Reading a nanobody interface on eIF2 beta

The surface this nanobody covers combines helical faces, an exposed chain end and a stretch of loop and strand. It belongs to eukaryotic translation initiation factor 2 subunit beta, from Streptophytina. Every structure and binding outcome here is a computed prediction, not a measurement.

Target: MKPPQVLREGTKKTIFVNFMDLCKTMHRQAEHVMAFLLAELGTTGSRDGQQRLICKGRFLPKVFEGVLRRYMTEYVMCVGCKSSDDILSKENRMFFLRCQQCGSARSVAPIKAGFVARIEKA

Starting nanobody: QVQLVQSGGGLVQAGGSLRLSCAASVRLDSLLIVGWYRQAPGKQRELVADIFGSEPLYYADSGKGRFTISRDNAKNTVYLQMNRLKPEDTAVYYCHALVWGSPSNRAWGQGTQVTVSS

Modelled complex:
Amino acid sequence: MKPPQVLREGTKKTIFVNFMDLCKTMHRQAEHVMAFLLAELGTTGSRDGQQRLICKGRFLPKVFEGVLRRYMTEYVMCVGCKSSDDILSKENRMFFLRCQQCGSARSVAPIKAGFVARIEKA
Amino acid sequence: QVQLVQSGGGLVQAGGSLRLSCAASVRLDSLLIVGWYRQAPGKQRELVADIFGSEPLYYADSGKGRFTISRDNAKNTVYLQMNRLKPEDTAVYYCHALVWGSPSNRAWGQGTQVTVSS
Repeated sequence: MKPPQVLREGTKKTIFVNFMDLCKTMHRQAEHVMAFLLAELGTTGSRDGQQRLICKGRFLPKVFEGVLRRYMTEYVMCVGCKSSDDILSKENRMFFLRCQQCGSARSVAPIKAGFVARIEKA
Repeated sequence: QVQLVQSGGGLVQAGGSLRLSCAASVRLDSLLIVGWYRQAPGKQRELVADIFGSEPLYYADSGKGRFTISRDNAKNTVYLQMNRLKPEDTAVYYCHALVWGSPSNRAWGQGTQVTVSS
């Protein structure tokens, strides 16, 4: 199965099946990744009982890959050494990236304004 | 566990070319990011290039215009094509992958020596 694994349900929904696997691999909180994805896709969504990300609207896998690429650049890639091998941690209500290659740490930028991302619970 | 097996290094004259290979024990679609690092004697390991999905994510300035990362899904292999090699490219090159589904799933290749003589 190719990451991201995307199923489309008619004309109304797109399901990111392996969403949680992505979050675990990147050491990211699901809520942070979900908020970014929904804002960039310009839609709303929720996680279902299987922890898949359900997005309203139809999106091709390549659209998800493009948005994830922007997430990698903004929140994953180390500013100094450009490695994507890092860990996102939460300390005192703030997020920090800690690069596993060079050891540098930085606070992360907030999610961009301009889209309202709604997190719907199943 | 994911294993990465490297090949393709060696000794080459300045101006020459080499292609490094990194074969994965799993389908490449199981890997989030695959890339190449290098470590020259006395220097810190540096990222050379990596690929996210079907497209390159980053190229280091040190290989600007000379290095190309690519993947072949049928062979489960990622390549680093290195052209117009310089003596400062001499290093041990390592393949590295972040694997889908686990925060502890990092894999490193065994390392390949590249030596560029003047």

Numbering runs sequentially along each chain, without an antibody numbering scheme. Substitutions are always in the binder, whose recognition loops are CDR1, CDR2 and CDR3. Each trial is compared with the baseline, the best design up to that point.

Trial 1. Is D29L, in CDR1, predicted to favour binding?

Result: No, it is strongly unfavourable in the prediction. Binder D29 rests against target K2 and P3, whereas the leucine variant has no dependable pose. A small acidic side chain probably suits this positively charged chain end better than a hydrophobic one.

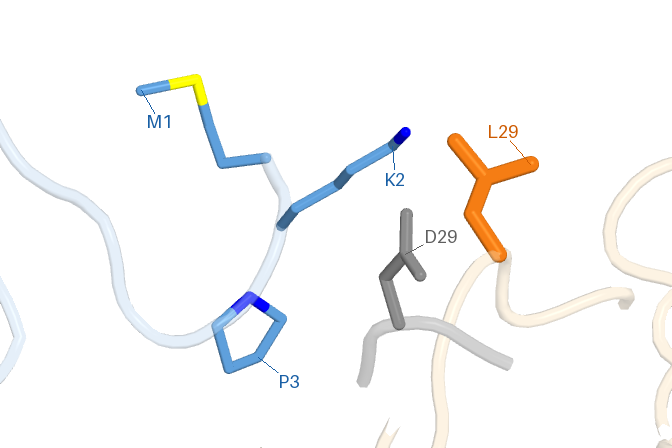
D29L on the earlier pose beside target M1, K2 and P3, with the old side chain gray, the new one orange and target residues blue. The close-ups each come from a single predicted structure, whose polar contacts are dashed; some don't hold up in repeat predictions, and the text doesn't count them.

Trial 2. How does L32Y/G101R alter predicted recognition of the target?

Result: Recognition is predicted to worsen greatly. In CDR1, L32 lies against target L22, T25 and M26, while the backbone of G101 in CDR3 hydrogen-bonds to target T25. The variant cannot be placed with confidence. Either larger side chain could crowd this helix.

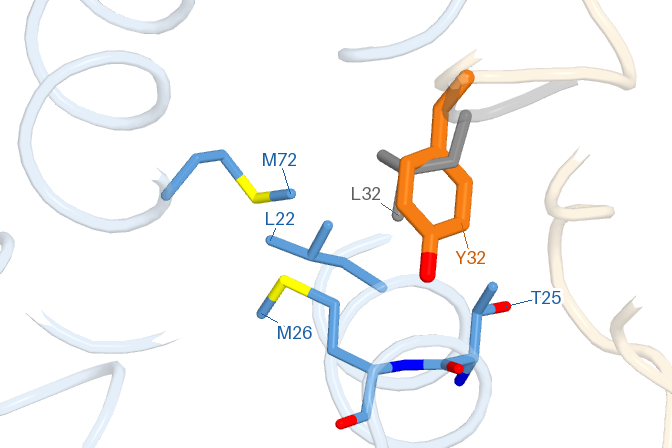
L32Y on the earlier pose, with target L22, T25, M26 and M72.

Trial 3. Would ordering S54Y/R106N give a better predicted binder?

Result: No, the prediction is a worse binder. In CDR2, S54 makes a backbone hydrogen bond with target E65, and in CDR3, R106 forms a salt bridge with target D85. The variant docks differently: Y54 meets target P3, while N106 hydrogen-bonds to the target C81 backbone and touches K82 and S83. Losing the charge pair may contribute, but neither substitution is tested alone.

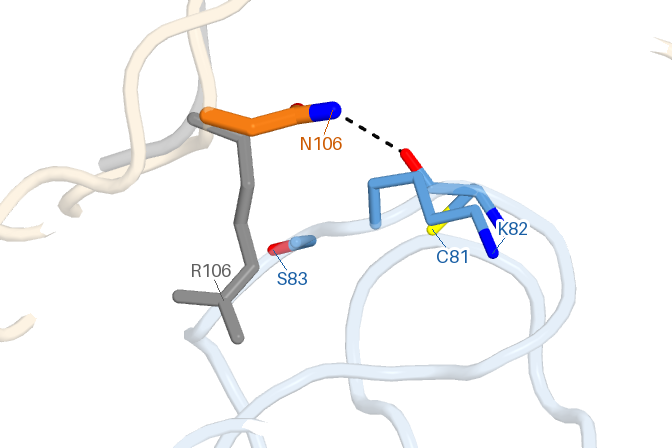
R106N with target C81, K82 and S83, the two binders superimposed.

Trial 4. Should L57Y/R106K be avoided?

Result: Yes, predicted binding drops sharply. Binder L57, in CDR2, touches target M77, and R106 pairs with target D85, but the variant finds no reliable pose. Lysine keeps the positive charge, so either arginine's shape matters, tyrosine fits poorly, or both.

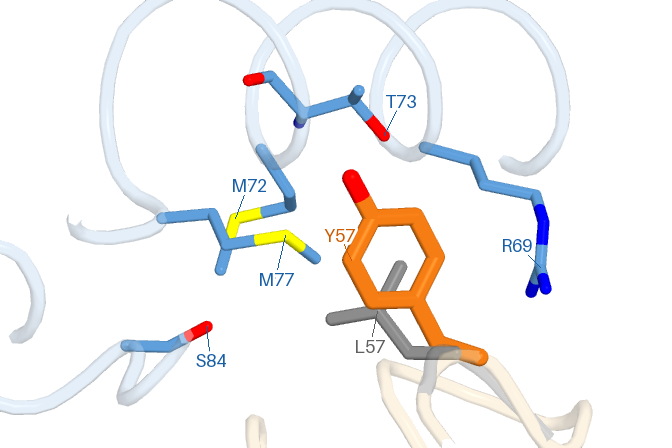
L57Y on the earlier pose, with target R69, M72, T73, M77 and S84.

Trial 5. Is R27G/D29R, in CDR1, a favourable change for predicted binding?

Result: No, it is predicted to be very unfavourable. Binder R27 has no lasting contact, D29 sits against target K2 and P3, and the variant's placement is uncertain. Arginine near that lysine could be repelled, consistent with a preference for aspartate here, though glycine may also loosen the loop.

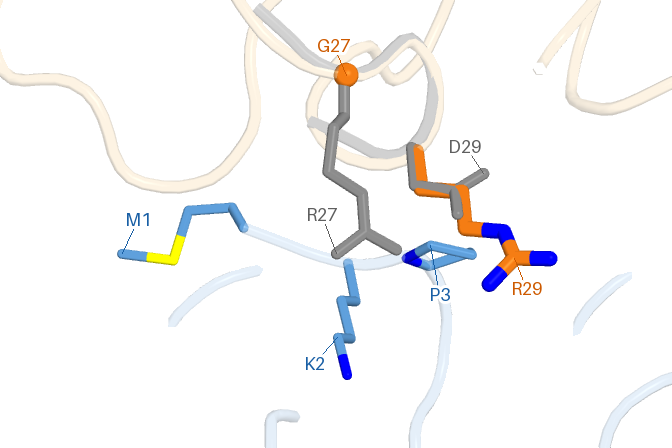
D29R and R27G, with target M1, K2 and P3.

Trial 6. What does V34T/V99P do to modelled recognition?

Result: Modelled recognition becomes much worse, with no convincing pose. Binder V34, in CDR1, makes no steady contact, while the V99 backbone in CDR3 hydrogen-bonds to target T25. Proline restricts the backbone and lacks an amide hydrogen, so it may disturb that arrangement; threonine could instead unsettle the nanobody's own packing.

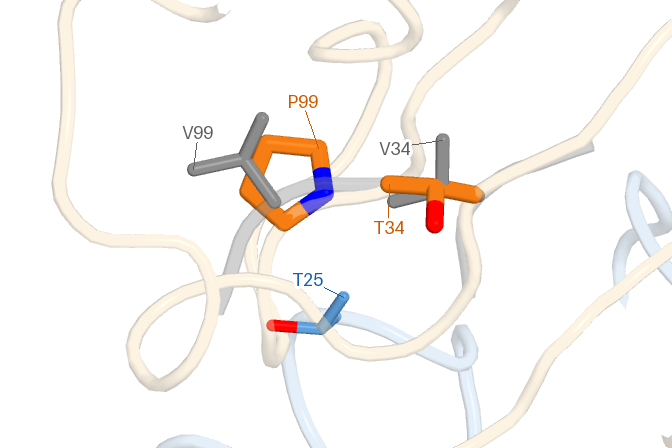
V99P and V34T on the earlier pose, with target T25.

Trial 7. Would F52Q/S54D, in CDR2, be expected to deliver a better binder?

Result: No, a far worse one is expected. Binder F52 lies across target L68, R69 and M72, and S54 bonds to target E65. The variant has no trustworthy pose. Glutamine gives up a broad hydrophobic face, and aspartate brings negative charge near a glutamate; either could be costly.

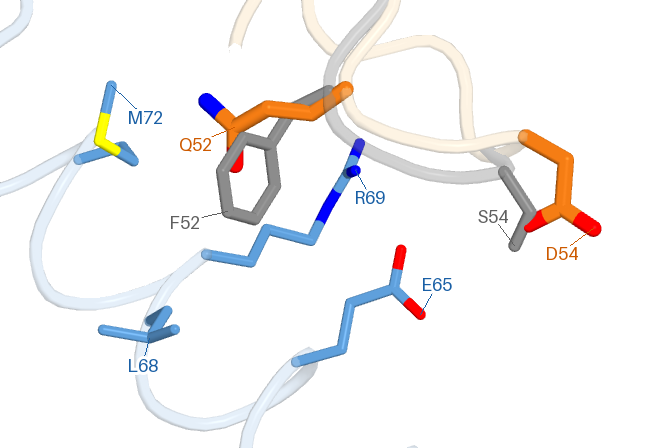
F52Q and S54D on the earlier pose, with target E65, L68, R69 and M72.

Trial 8. Is S30D/V99I a change to avoid?

Result: No, it boosts predicted binding and becomes the baseline. In CDR1, S30 has no steady partner, but D30 forms a salt bridge with target K2. I99 only grazes target T25, losing valine's backbone hydrogen bond. Binder D29 gains a backbone bond with target M1, and binder E55 meets target R69. Binder P56, W100 and P103 lose contacts with target R69, D21 and H27, respectively. The new charge pair is a plausible benefit, though its share is not isolated.

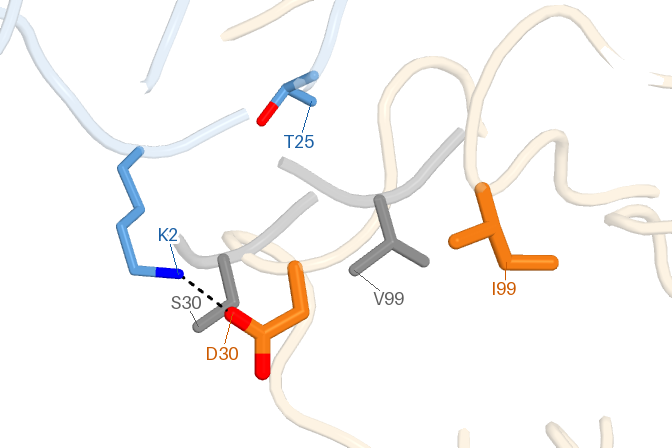
V99I and S30D, with target K2 and T25.

Trial 9. Does L98I/P103S, in CDR3, favour binding in the prediction?

Result: Yes, it is predicted to be favourable and is carried forward. Binder L98 only brushes target S84 and D85, whereas I98 sits against D85. P103 has no steady contact by now, and S103 lightly touches target I87. Different branching and a freer backbone may together help the loop settle.

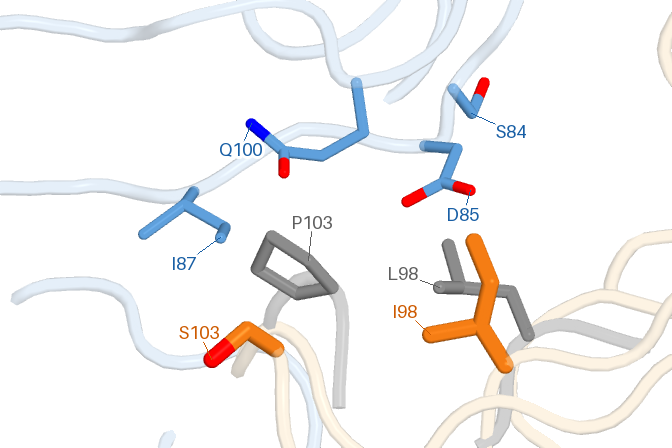
L98I and P103S, with target S84, D85, I87 and Q100.

Trial 10. How does I33S/I99L affect predicted recognition?

Result: Recognition is predicted to worsen. In CDR1, I33 rests on target M72 and S84, contacts that the smaller, polar serine does not keep. Binder L99 also loses isoleucine's faint touch on target T25. Reduced hydrophobic cover of the methionine is a likely cost, though either substitution may contribute.

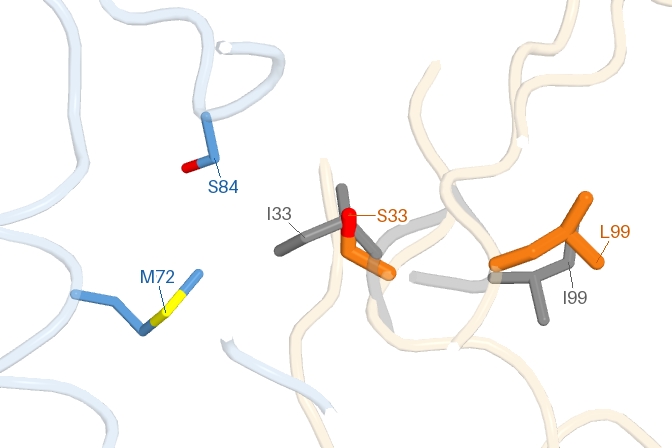
I33S and I99L, with target M72 and S84.

Trial 11. Would ordering I98L/I99V improve on the baseline's predicted binding?

Result: No, it gives a much worse predicted binder. The restored starting residues keep the same local contacts, position 98 with target D85 and position 99 faintly with target T25. Elsewhere, binder D29 loses its backbone bond with target M1, R106 its bond to the target D86 backbone, and framework W108 its contact with target Q101. The local contacts do not explain the drop; the isoleucines may help position the wider interface.

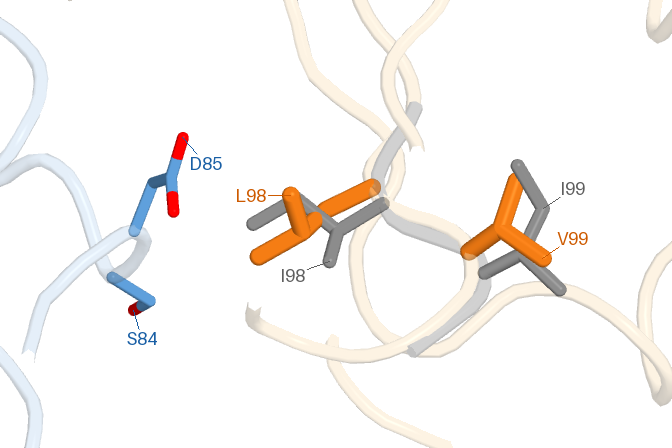
I98L and I99V, with target S84 and D85.

Trial 12. Should W100D, in CDR3, be avoided?

Result: No, predicted binding rises, and this variant becomes the baseline. Binder W100 leans on target H27, whereas D100 lies against target T25, and binder L32 gains contact with target M1. This substitution alone accounts for the gain. No salt bridge appears for D100, so shedding bulk may simply let the loops seat better.

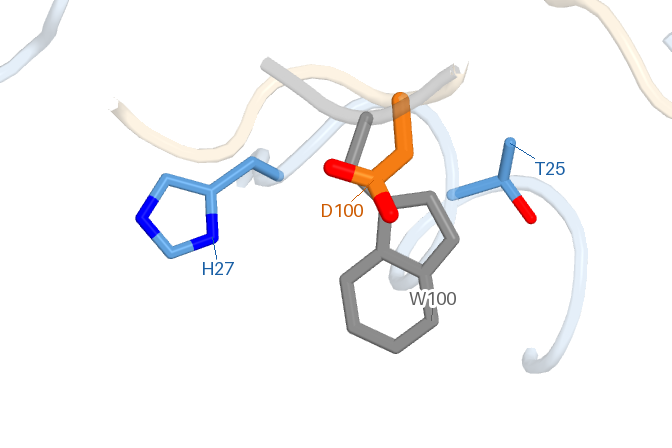
W100D, with target T25 and H27.

Trial 13. Is L57V/S103G favourable for modelled binding?

Result: No, it is unfavourable in the model. Binder L57 spans target R69, M72 and M77, but the shorter valine reaches only R69. Binder S103 now sits against target I87, while glycine merely skims target D85, I87 and Q100. Binder D100 gains contact with target H27, but R106 loses its bond to the target D86 backbone. Both substitutions thin the packing, so either may matter.

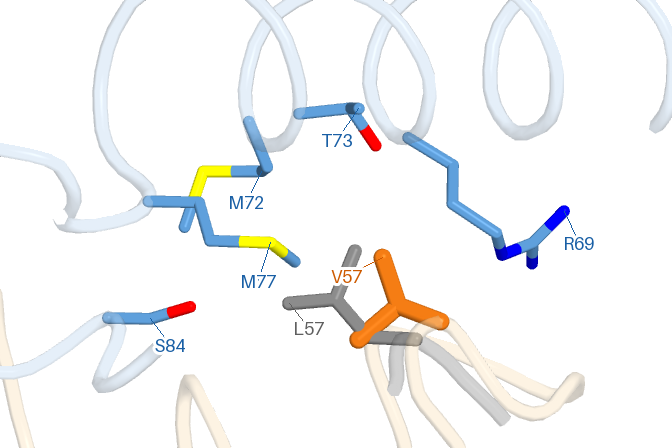
L57V, with target R69, M72, T73, M77 and S84.

Trial 14. How does L32F/G101E change predicted recognition?

Result: Predicted recognition worsens greatly. In the baseline, L32 touches target M1, T25 and M26, and G101 bonds backbone to backbone with target T25. The variant docks differently, with F32 against target K13, T14, I54 and C55, and E101 hydrogen-bonded to target T44 and S46. As in trial 2, enlarging both positions may overfill the original site.

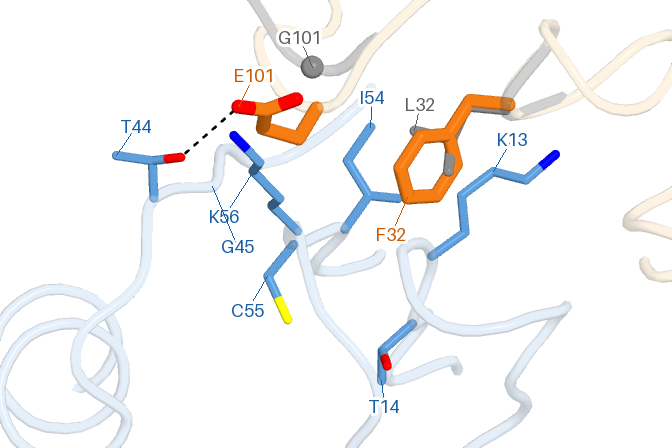
G101E and L32F with target K13, T14, T44, G45, I54, C55 and K56, the two binders superimposed.

Trial 15. Would ordering G53R/S54I, in CDR2, give a better predicted binder?

Result: No, the prediction is a roughly equivalent binder, and the baseline stays. Binder G53 only skims target M1, E65 and R69. R53 forms a salt bridge with target E65, bonds to the target M1 backbone and lies along M1, K2 and P3. However, I54 gives up serine's hydrogen bonds to target E65. Binder L32 gains target M72, while F52 loses a backbone bond with target R69. Gains and losses appear to cancel.

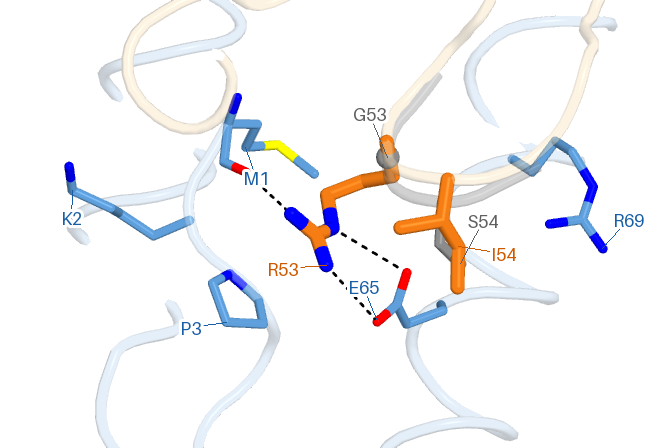
G53R and S54I, with target M1, K2, P3, E65 and R69.

Trial 16. Is L28D/F52L best avoided?

Result: Yes, predicted binding falls steeply. In CDR1, L28 just grazes target M1, while F52 covers target M1, L68, R69 and M72. The variant has no dependable pose. Together with trial 7, this suggests that the aromatic ring matters, although both trials include another substitution.

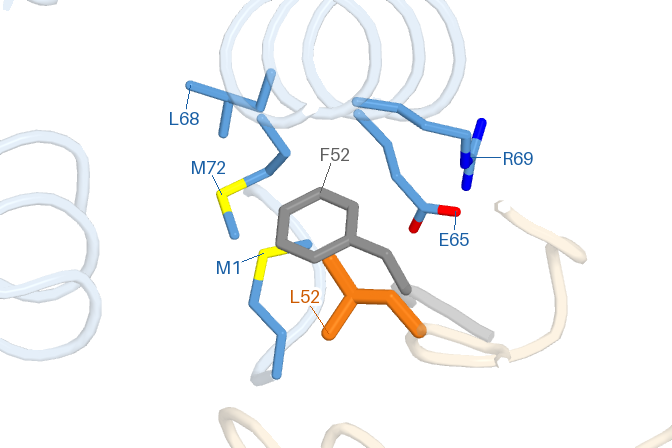
F52L on the earlier pose, with target M1, E65, L68, R69 and M72.

Trial 17. Is L32T predicted to favour binding?

Result: No, it is strongly unfavourable in the prediction. Binder L32 nestles against target M1, T25 and M26, and with threonine the complex cannot be modelled confidently. A shorter, more polar side chain probably covers the methionines poorly. The aromatic variants also fare badly, though in pairs, suggesting that both size and hydrophobicity count.

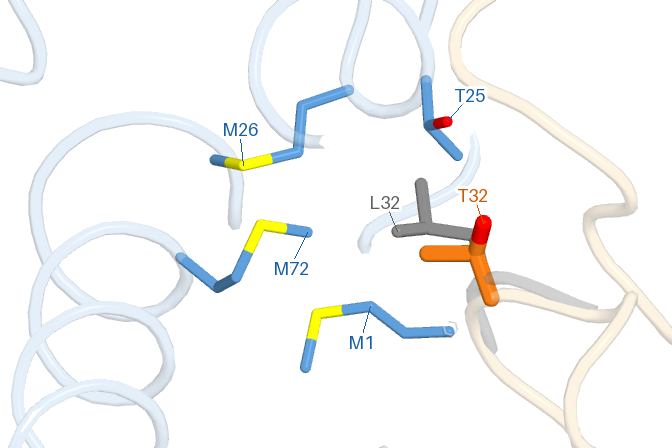
L32T on the earlier pose, with target M1, T25, M26 and M72.

The best design overall comes from trial 12 and carries S30D/L98I/V99I/W100D/P103S. It is predicted to bind far better than the starting nanobody, with a confidently modelled interface.

Final nanobody: QVQLVQSGGGLVQAGGSLRLSCAASVRLDDLLIVGWYRQAPGKQRELVADIFGSEPLYYADSGKGRFTISRDNAKNTVYLQMNRLKPEDTAVYYCHAIIDGSSSNRAWGQGTQVTVSS

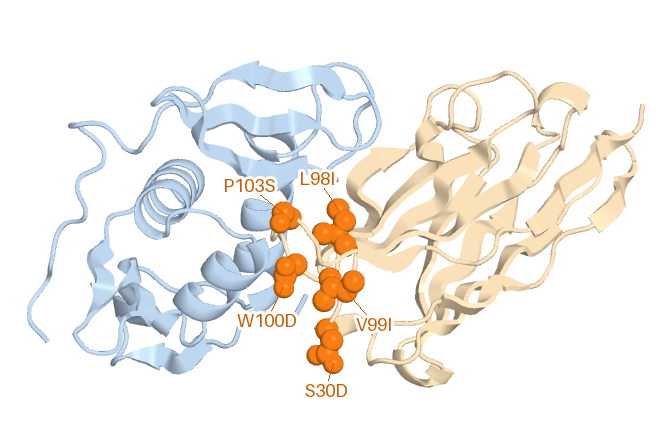
The whole final complex, with the target pale blue, the binder pale orange and side chains that differ from the start as orange spheres.

At the target's chain end, the predictions favour acidic binder residues: D29 against target K2 and P3, and D30 paired with K2. On the helices and nearby methionines, they favour fitted hydrophobic side chains: binder L32 on target M1, T25 and M26, I33 on M72, F52 across L68, R69 and M72, and L57 reaching M77. Target E65 seems to want a polar partner, such as binder S54.

In CDR3, the predictions favour isoleucines at 98 and 99, aspartate over tryptophan at 100, glycine at 101 beside target T25, and serine at 103 against target I87. Binder H96 and R106 supply a hydrogen bond and a salt bridge to target D85. Framework Y37, R45 and W108 meet target S83 or Q101, but go untested.

The clearest changes to avoid, each tested alone, are leucine at binder position 29 and threonine at 32. Paired substitutions also argue against added bulk at 32 and 101, proline at 99, smaller side chains at 33, 52 and 57, and replacing R106.